The target is acyl carrier protein from Alphaproteobacteria: MASVQGDDDLVFHKICSLFEPLNQKGVRLTRETDFIADLEVDSVSVLDVVMDIEDNYDISIPVNTISEIRTIGDLVDAIHSIKKRQA

The starting antibody Fv, numbered sequentially along each chain: VH: QVQLVQSGAEVKKPGASVKVSCKAFGYTFTSHDIHWVRQAPGQGLEWVGWIRPRDGDTNYAQKFQGRVTMTRDTSISTAYMELSRLRSDDTAVYYCARDMRDGDVLAIWGQGTMVTVSS VL: DIQMTQSPSSVSASVGDRVTIACRASESVKSFLNWYQQRPGKAPQLLIYAASKLQSGVPSRFSGSGSGTDFTLTINSLQPEDFATYYCQQSYYRRPTFGGGTKLEIK

The two are predicted to dock like this:
Amino acid sequence: MASVQGDDDLVFHKICSLFEPLNQKGVRLTRETDFIADLEVDSVSVLDVVMDIEDNYDISIPVNTISEIRTIGDLVDAIHSIKKRQA
Amino acid sequence: QVQLVQSGAEVKKPGASVKVSCKAFGYTFTSHDIHWVRQAPGQGLEWVGWIRPRDGDTNYAQKFQGRVTMTRDTSISTAYMELSRLRSDDTAVYYCARDMRDGDVLAIWGQGTMVTVSS
Amino acid sequence: DIQMTQSPSSVSASVGDRVTIACRASESVKSFLNWYQQRPGKAPQLLIYAASKLQSGVPSRFSGSGSGTDFTLTINSLQPEDFATYYCQQSYYRRPTFGGGTKLEIK
Repeated sequence: MASVQGDDDLVFHKICSLFEPLNQKGVRLTRETDFIADLEVDSVSVLDVVMDIEDNYDISIPVNTISEIRTIGDLVDAIHSIKKRQA
Repeated sequence: QVQLVQSGAEVKKPGASVKVSCKAFGYTFTSHDIHWVRQAPGQGLEWVGWIRPRDGDTNYAQKFQGRVTMTRDTSISTAYMELSRLRSDDTAVYYCARDMRDGDVLAIWGQGTMVTVSS
Repeated sequence: DIQMTQSPSSVSASVGDRVTIACRASESVKSFLNWYQQRPGKAPQLLIYAASKLQSGVPSRFSGSGSGTDFTLTINSLQPEDFATYYCQQSYYRRPTFGGGTKLEIK
């Protein structure tokens, strides 16, 4: 079970579950969790999860958006933004 | 009211095992993890581990790995901690505590169970 | 495991004083730092979580501050019932760890 703090967002919970296998340090996952600094995962591993997300939500995250994603919160916000445009 | 009630004091000899119980009241037992924390006489608090009642998953401090077993019985809302191969330095008060649901913050504590290990 | 260091190990103060207790983590724990009060012969009680948030029922004379590695518990206008030992505890890593405690003695 991913650890979430004060966040009822289903997207956030799903993202945390996808990153849990990469959480080798066993730290609390929050919107502020930085993939490199806090999880110490490489960028290839992060991109693999991003592609899984794109498949799960049937979305395409723009390359310029991907390059600016640093935290779990950034990714969640990007997903919400893209889904809002499809509505 | 939310409450954790523990089993009574135990006196054991070195090499024996002890099993302490922690019965939960006033909340949905499977919605929170139960932690075990011990305190030797005159000493600080030491985390032993947690159990997730919903699925029985556990996480133990490295020091206790191989000697501690945490279980639960959801039908009676009770968590258990069993410590084997007891030694004199296992003499302590053992507390159960319930977290705040989303992060190892120990909001509700049992009254403690004194376990004395003496030859 | 993350080491939590408390200072001082004990402090003596009078009713009405302001007391400050420090806690330092060996690595950043962000704001996932909790404070507990333990009165003699009693189980610990949660005072503060997430570095600065007061648990329900805790008097406002208690406050917490800090982030990363350095944290402070402050008791304003010390009361006789505040005689206790105080523990910090990190909950950022899956294996929580406690500080060694600070014993507060009321003169």

All structures and binding outcomes here come from computation, not from measurement.

## Candidate 1

Heavy G103T replaces a CDR-H3 glycine that only grazes target S3 and R28. The modelled interface holds about level, and the starting design remains the incumbent. Heavy T103 makes a backbone hydrogen bond to target R28, but light Y92 stops packing against that arginine, so gain and loss may cancel.

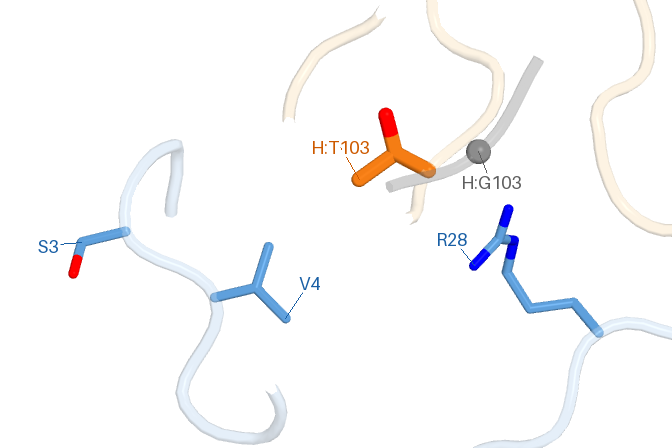
Heavy G103T near target S3 and R28, with the old residue gray, the new one orange and the target's residues blue. The close-ups each come from a single predicted structure, whose polar contacts are dashed; a bond that most other predictions lack is treated as absent in the text.

## Candidate 2

Heavy G103T is paired with light R94W. The glycine has little contact, whereas the CDR-L3 arginine forms a salt bridge with target E20 and meets target G26 through packing and a backbone hydrogen bond. The modelled interface deteriorates sharply. No reliable pose emerges, and since the threonine alone is neutral, suspicion falls on the tryptophan.

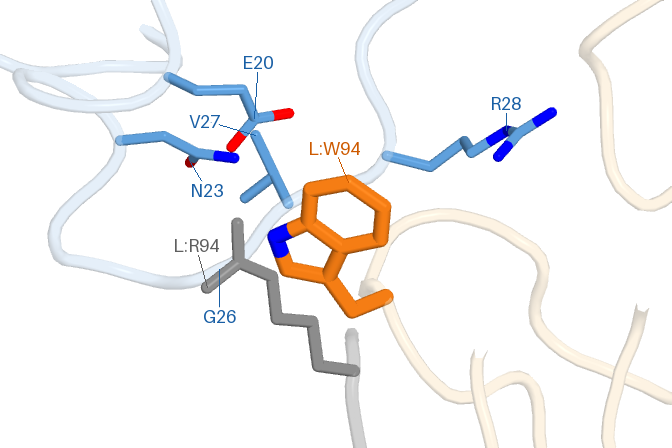
Light R94W beside target E20, G26, V27 and R28.

## Candidate 3

Light R94W alone replaces the arginine that engages target E20 and G26. Again the modelled interface deteriorates severely, with no dependable placement. This replacement is enough to do the damage in the starting design, perhaps because the indole cannot settle into these surroundings and repay the lost salt bridge.

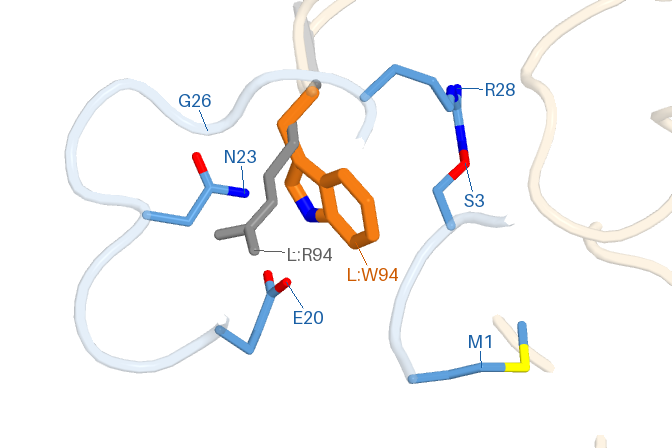
Light R94W laid onto the incumbent's pose, near target E20, G26 and R28.

## Candidate 4

Heavy D33E, at a CDR-H1 position without steady target contact, joins heavy G103T near target R28 and light R94W at the target E20 salt bridge. The result is a large deterioration of the modelled interface. The pose is too uncertain to interpret, but the heavy replacements evidently do not offset the light one.

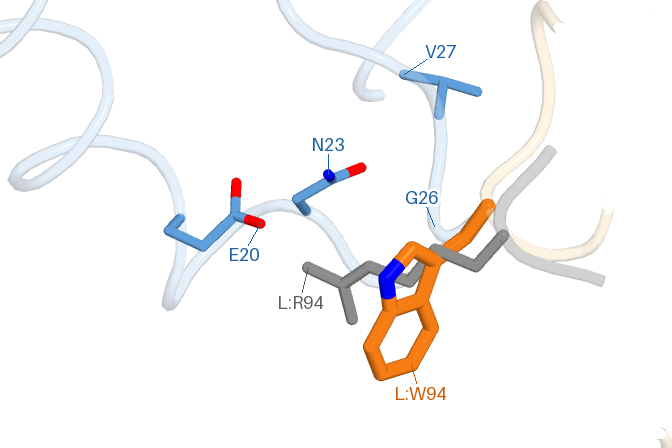
Light R94W with target E20, N23, G26 and V27.

## Candidate 5

Heavy D33E and heavy G103T come with light K30R in CDR-L1. Of the old residues, only the lysine is firmly engaged, through a salt bridge with target D38. The modelled interface improves, and this candidate becomes the incumbent.

In a shifted pose, heavy E33 forms a salt bridge with target R28, and heavy T103 adds its backbone hydrogen bond there. Light R30 keeps the bridge to target D38 and also packs against it. Heavy D102 and heavy D104 come to rest on target F12 and R28 respectively. Light F32 trades target R28 and T30 for E32, and light Y92 loses its packing on target R28. Glutamate's extra reach plausibly helps, though no single replacement can take the credit.

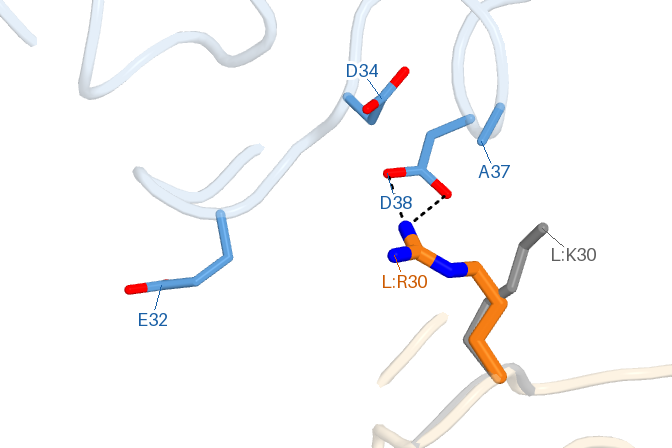
Light K30R near target E32, D34 and D38, with the earlier binder laid onto this candidate's pose.

## Candidate 6

Light R94Y puts tyrosine in place of the arginine that pairs with target E20 and lies against G26. The modelled interface deteriorates. Tyrosine preserves the packing and backbone bond at target G26, but appears to offer nothing in exchange for the salt bridge.

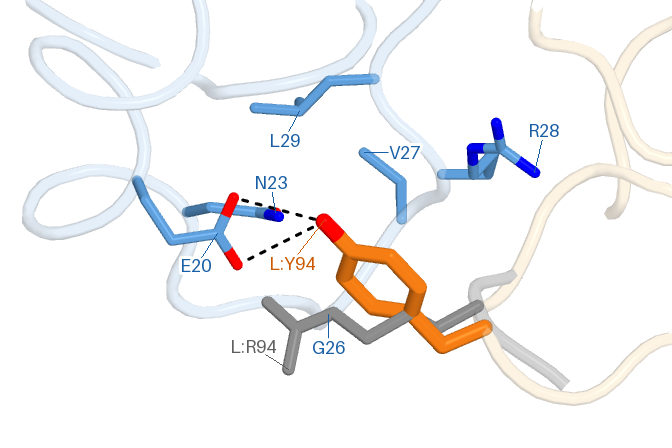
Light R94Y among target E20, G26, V27 and L29.

## Candidate 7

Heavy D102G removes an aspartate that rests on target F12, sits near the like-charged target D9 and bonds through its backbone to target R28. With it gone, the modelled interface deteriorates. The backbone bond survives, but the target F12 contact disappears, as does that of light F32 with target E32. The lost packing probably outweighs any relief from repulsion.

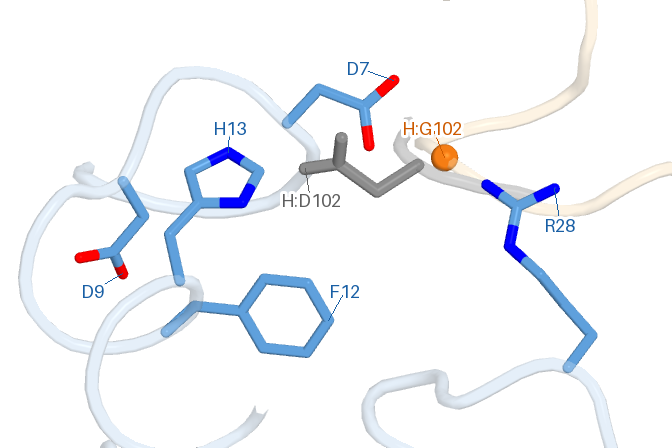
Heavy D102G near target D9, F12 and R28.

## Candidate 8

Heavy D104G removes an aspartate that packs against target R28 and forms a salt bridge with it. The modelled interface improves, giving a new incumbent. Glycine only brushes that arginine, while light R94 gains a backbone hydrogen bond to it. With heavy E33 already supplying a countercharge, room around target R28 may be worth more than another acid.

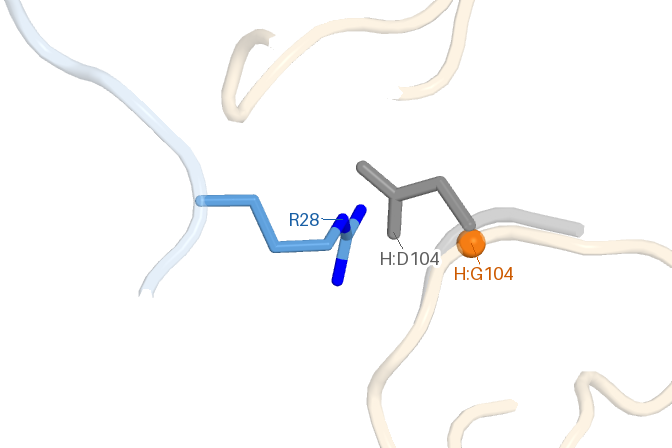
Heavy D104G beside target R28.

## Candidate 9

The replacements are heavy D102Q, light Y92M and light R94Y. Heavy D102 now only skims the target. Light Y92 hydrogen-bonds to target K25, D38 and the R28 backbone and packs against V27 and D38, while light R94 bridges to target E20. Together they make the modelled interface deteriorate.

Methionine keeps only the backbone bond, and glutamine remains peripheral. Light Y94 hydrogen-bonds to target E20 and packs along G26 to R28, which apparently fails to cover the loss of the salt bridge and the light Y92 ring.

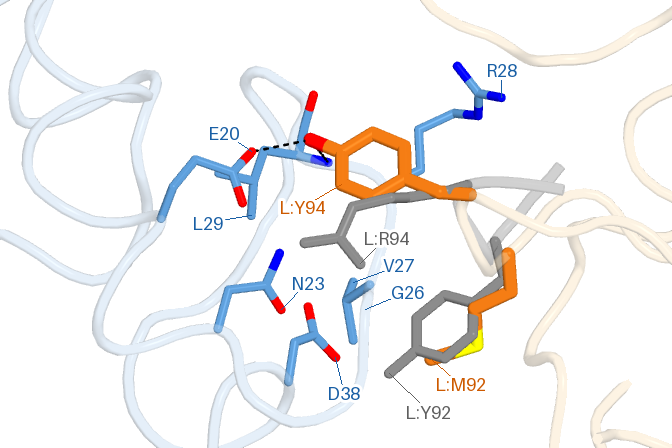
Light R94Y and light Y92M with target E20, V27, R28 and D38.

## Candidate 10

Heavy R52Q changes a CDR-H2 residue with no lasting target contact, and light R94W changes the arginine engaging target E20, G26 and R28. The modelled interface improves, and both replacements pass into the incumbent.

Light W94 hydrogen-bonds to target E20 and the backbones of G26 and V27, and lies along the loop from G26 to L29. Light Y93 gains packing on target K25, while light Y92 loses its bond there. Heavy Q52 stays out of steady contact. The tryptophan that hurt earlier thus seems to depend on its setting: heavy R52Q, the replacements already adopted, or both may let it fit.

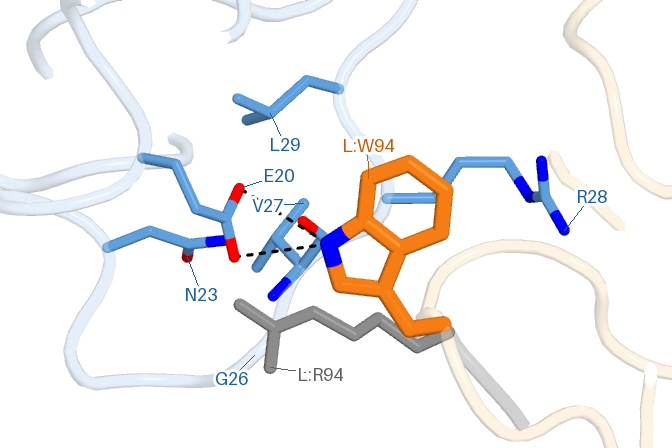
Light R94W with target E20 and the loop from G26 to L29.

## Candidate 11

This candidate combines heavy E33R, light S91R and light Y92A. The glutamate pairs with target R28, the serine grazes it, and the tyrosine holds its backbone along with target V27 and D38. The modelled interface deteriorates badly, leaving no credible pose. New positive charges beside target R28 probably repel it, and alanine cannot supply the ring's packing.

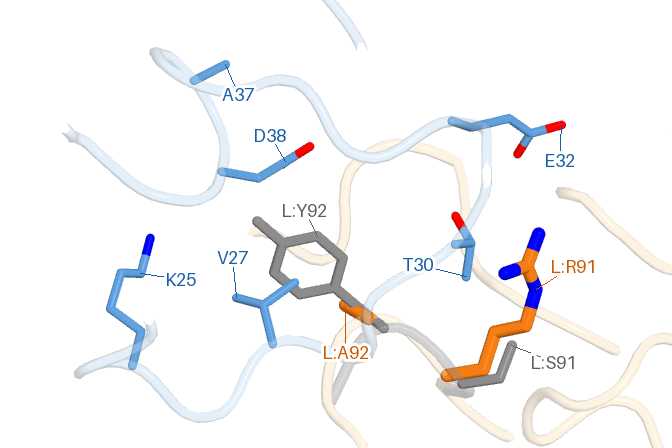
Light Y92A and light S91R laid onto the incumbent's pose, near target V27, T30 and D38.

## Candidate 12

Light W94T shrinks the residue that bonds to target E20 and covers G26 to L29. Here the modelled interface deteriorates. Threonine hydrogen-bonds along the loop, and light Y92 regains target K25, but the indole's packing and its bond to target E20 vanish, as does the bond from heavy T103 to target R28. Polar contacts with the loop seem a poor substitute for covering it.

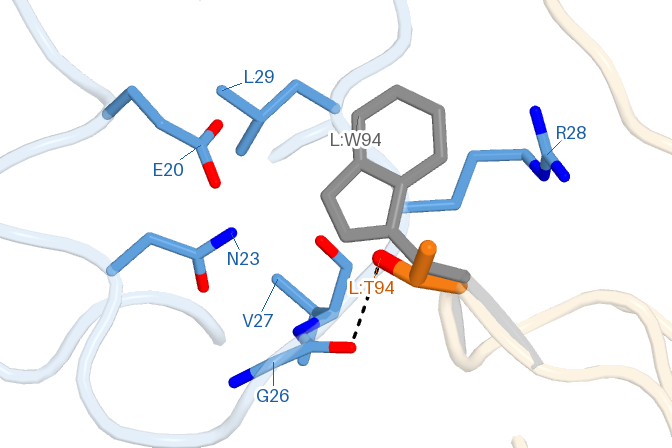
Light W94T beside target E20, G26, V27 and R28.

## Candidate 13

Heavy E33K reverses the charge facing target R28, and light Y93L replaces a ring resting on target K25 and V27. A steep deterioration of the modelled interface follows, and the binder cannot be placed with confidence. Repulsion from target R28 is a likely cause, although the leucine's share cannot be separated.

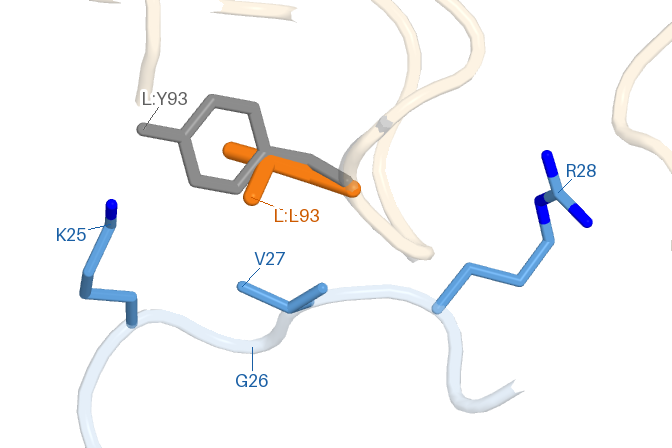
Light Y93L near target K25, G26 and V27.

## Candidate 14

CDR-H3 receives heavy R101L, D102E and G104Q. The old residues respectively graze target D9, pack against F12 and skim R28. The modelled interface deteriorates greatly, and no trustworthy contacts remain to explain why. Glutamine may crowd target R28, and losing the arginine makes the loop more negative near target D9.

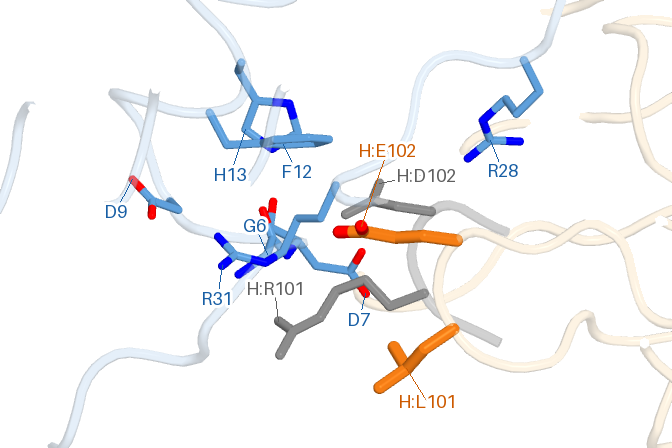
Heavy D102E and heavy R101L near target D9, F12 and H13.

## Candidate 15

Heavy E33D shortens the acid paired with target R28, while light Y92V and light Y93Q remove rings that between them cover target K25, V27 and D38. The modelled interface deteriorates drastically, with no settled pose. Aspartate made no steady contact here in the starting design, so short reach may compound the lost aromatic packing.

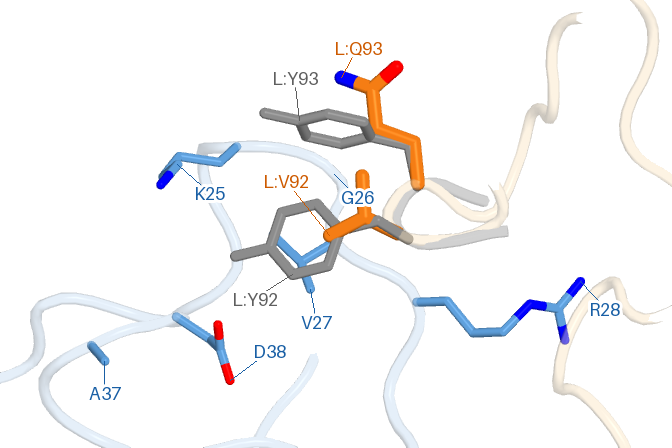
Light Y92V and light Y93Q laid onto the incumbent's pose, near target K25, V27 and D38.

## Candidate 16

Heavy D102E accompanies the reversions heavy T103G and light W94R. The outgoing residues respectively contact target F12, R28, and E20 together with the G26 to L29 loop. The modelled interface deteriorates. The pose moves, glutamate merely brushes target T30, and glycine lacks the bond to target R28. Arginine restores the salt bridge with target E20 but packs only against G26, so several losses probably add up.

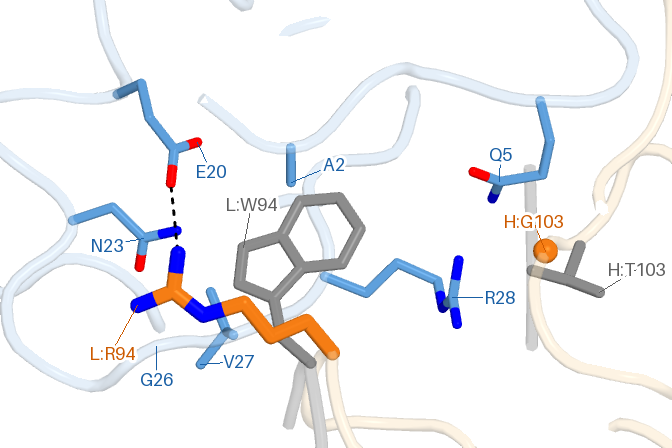
Light W94R and heavy T103G with target E20, G26, V27 and R28.

## The final design

Candidate 10 is the best overall, with a modelled interface greatly improved over the start. It carries heavy D33E, R52Q, G103T and D104G, and light K30R and R94W.

Its sequence: VH: QVQLVQSGAEVKKPGASVKVSCKAFGYTFTSHEIHWVRQAPGQGLEWVGWIQPRDGDTNYAQKFQGRVTMTRDTSISTAYMELSRLRSDDTAVYYCARDMRDTGVLAIWGQGTMVTVSS VL: DIQMTQSPSSVSASVGDRVTIACRASESVRSFLNWYQQRPGKAPQLLIYAASKLQSGVPSRFSGSGSGTDFTLTINSLQPEDFATYYCQQSYYWRPTFGGGTKLEIK

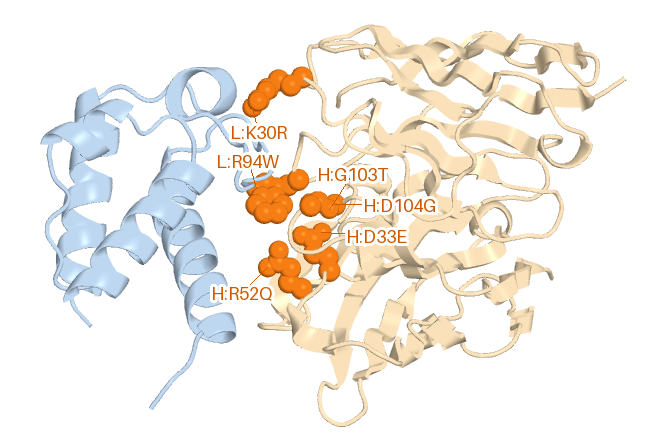
The final complex, with the target pale blue, the binder pale orange and side chains that differ from the start as orange spheres.

## What this target wants

The predictions favor a binder built around target R28 and its loop. They prefer an acid with glutamate's reach at heavy 33, a backbone bond from heavy T103, and glycine at heavy 104. In CDR-L3, aromatic light Y92, Y93 and W94 cover target K25 to L29, with backbone bonds to G26 and R28. At the edges, light R30 pairs with target D38, heavy D102 rests on target F12, and heavy R54 engages target H13.

The predictions disfavor positive charge at heavy 33, loss of the light 92 and 93 rings, and bulk at heavy 104, though most of that evidence comes from combined replacements. Glycine at heavy 102 is unfavorable by itself. Light 94 is predicted to do best when it both reaches target E20 and packs along the loop, but tryptophan achieves this only alongside the other final replacements among the settings tried, so it should not be transferred alone.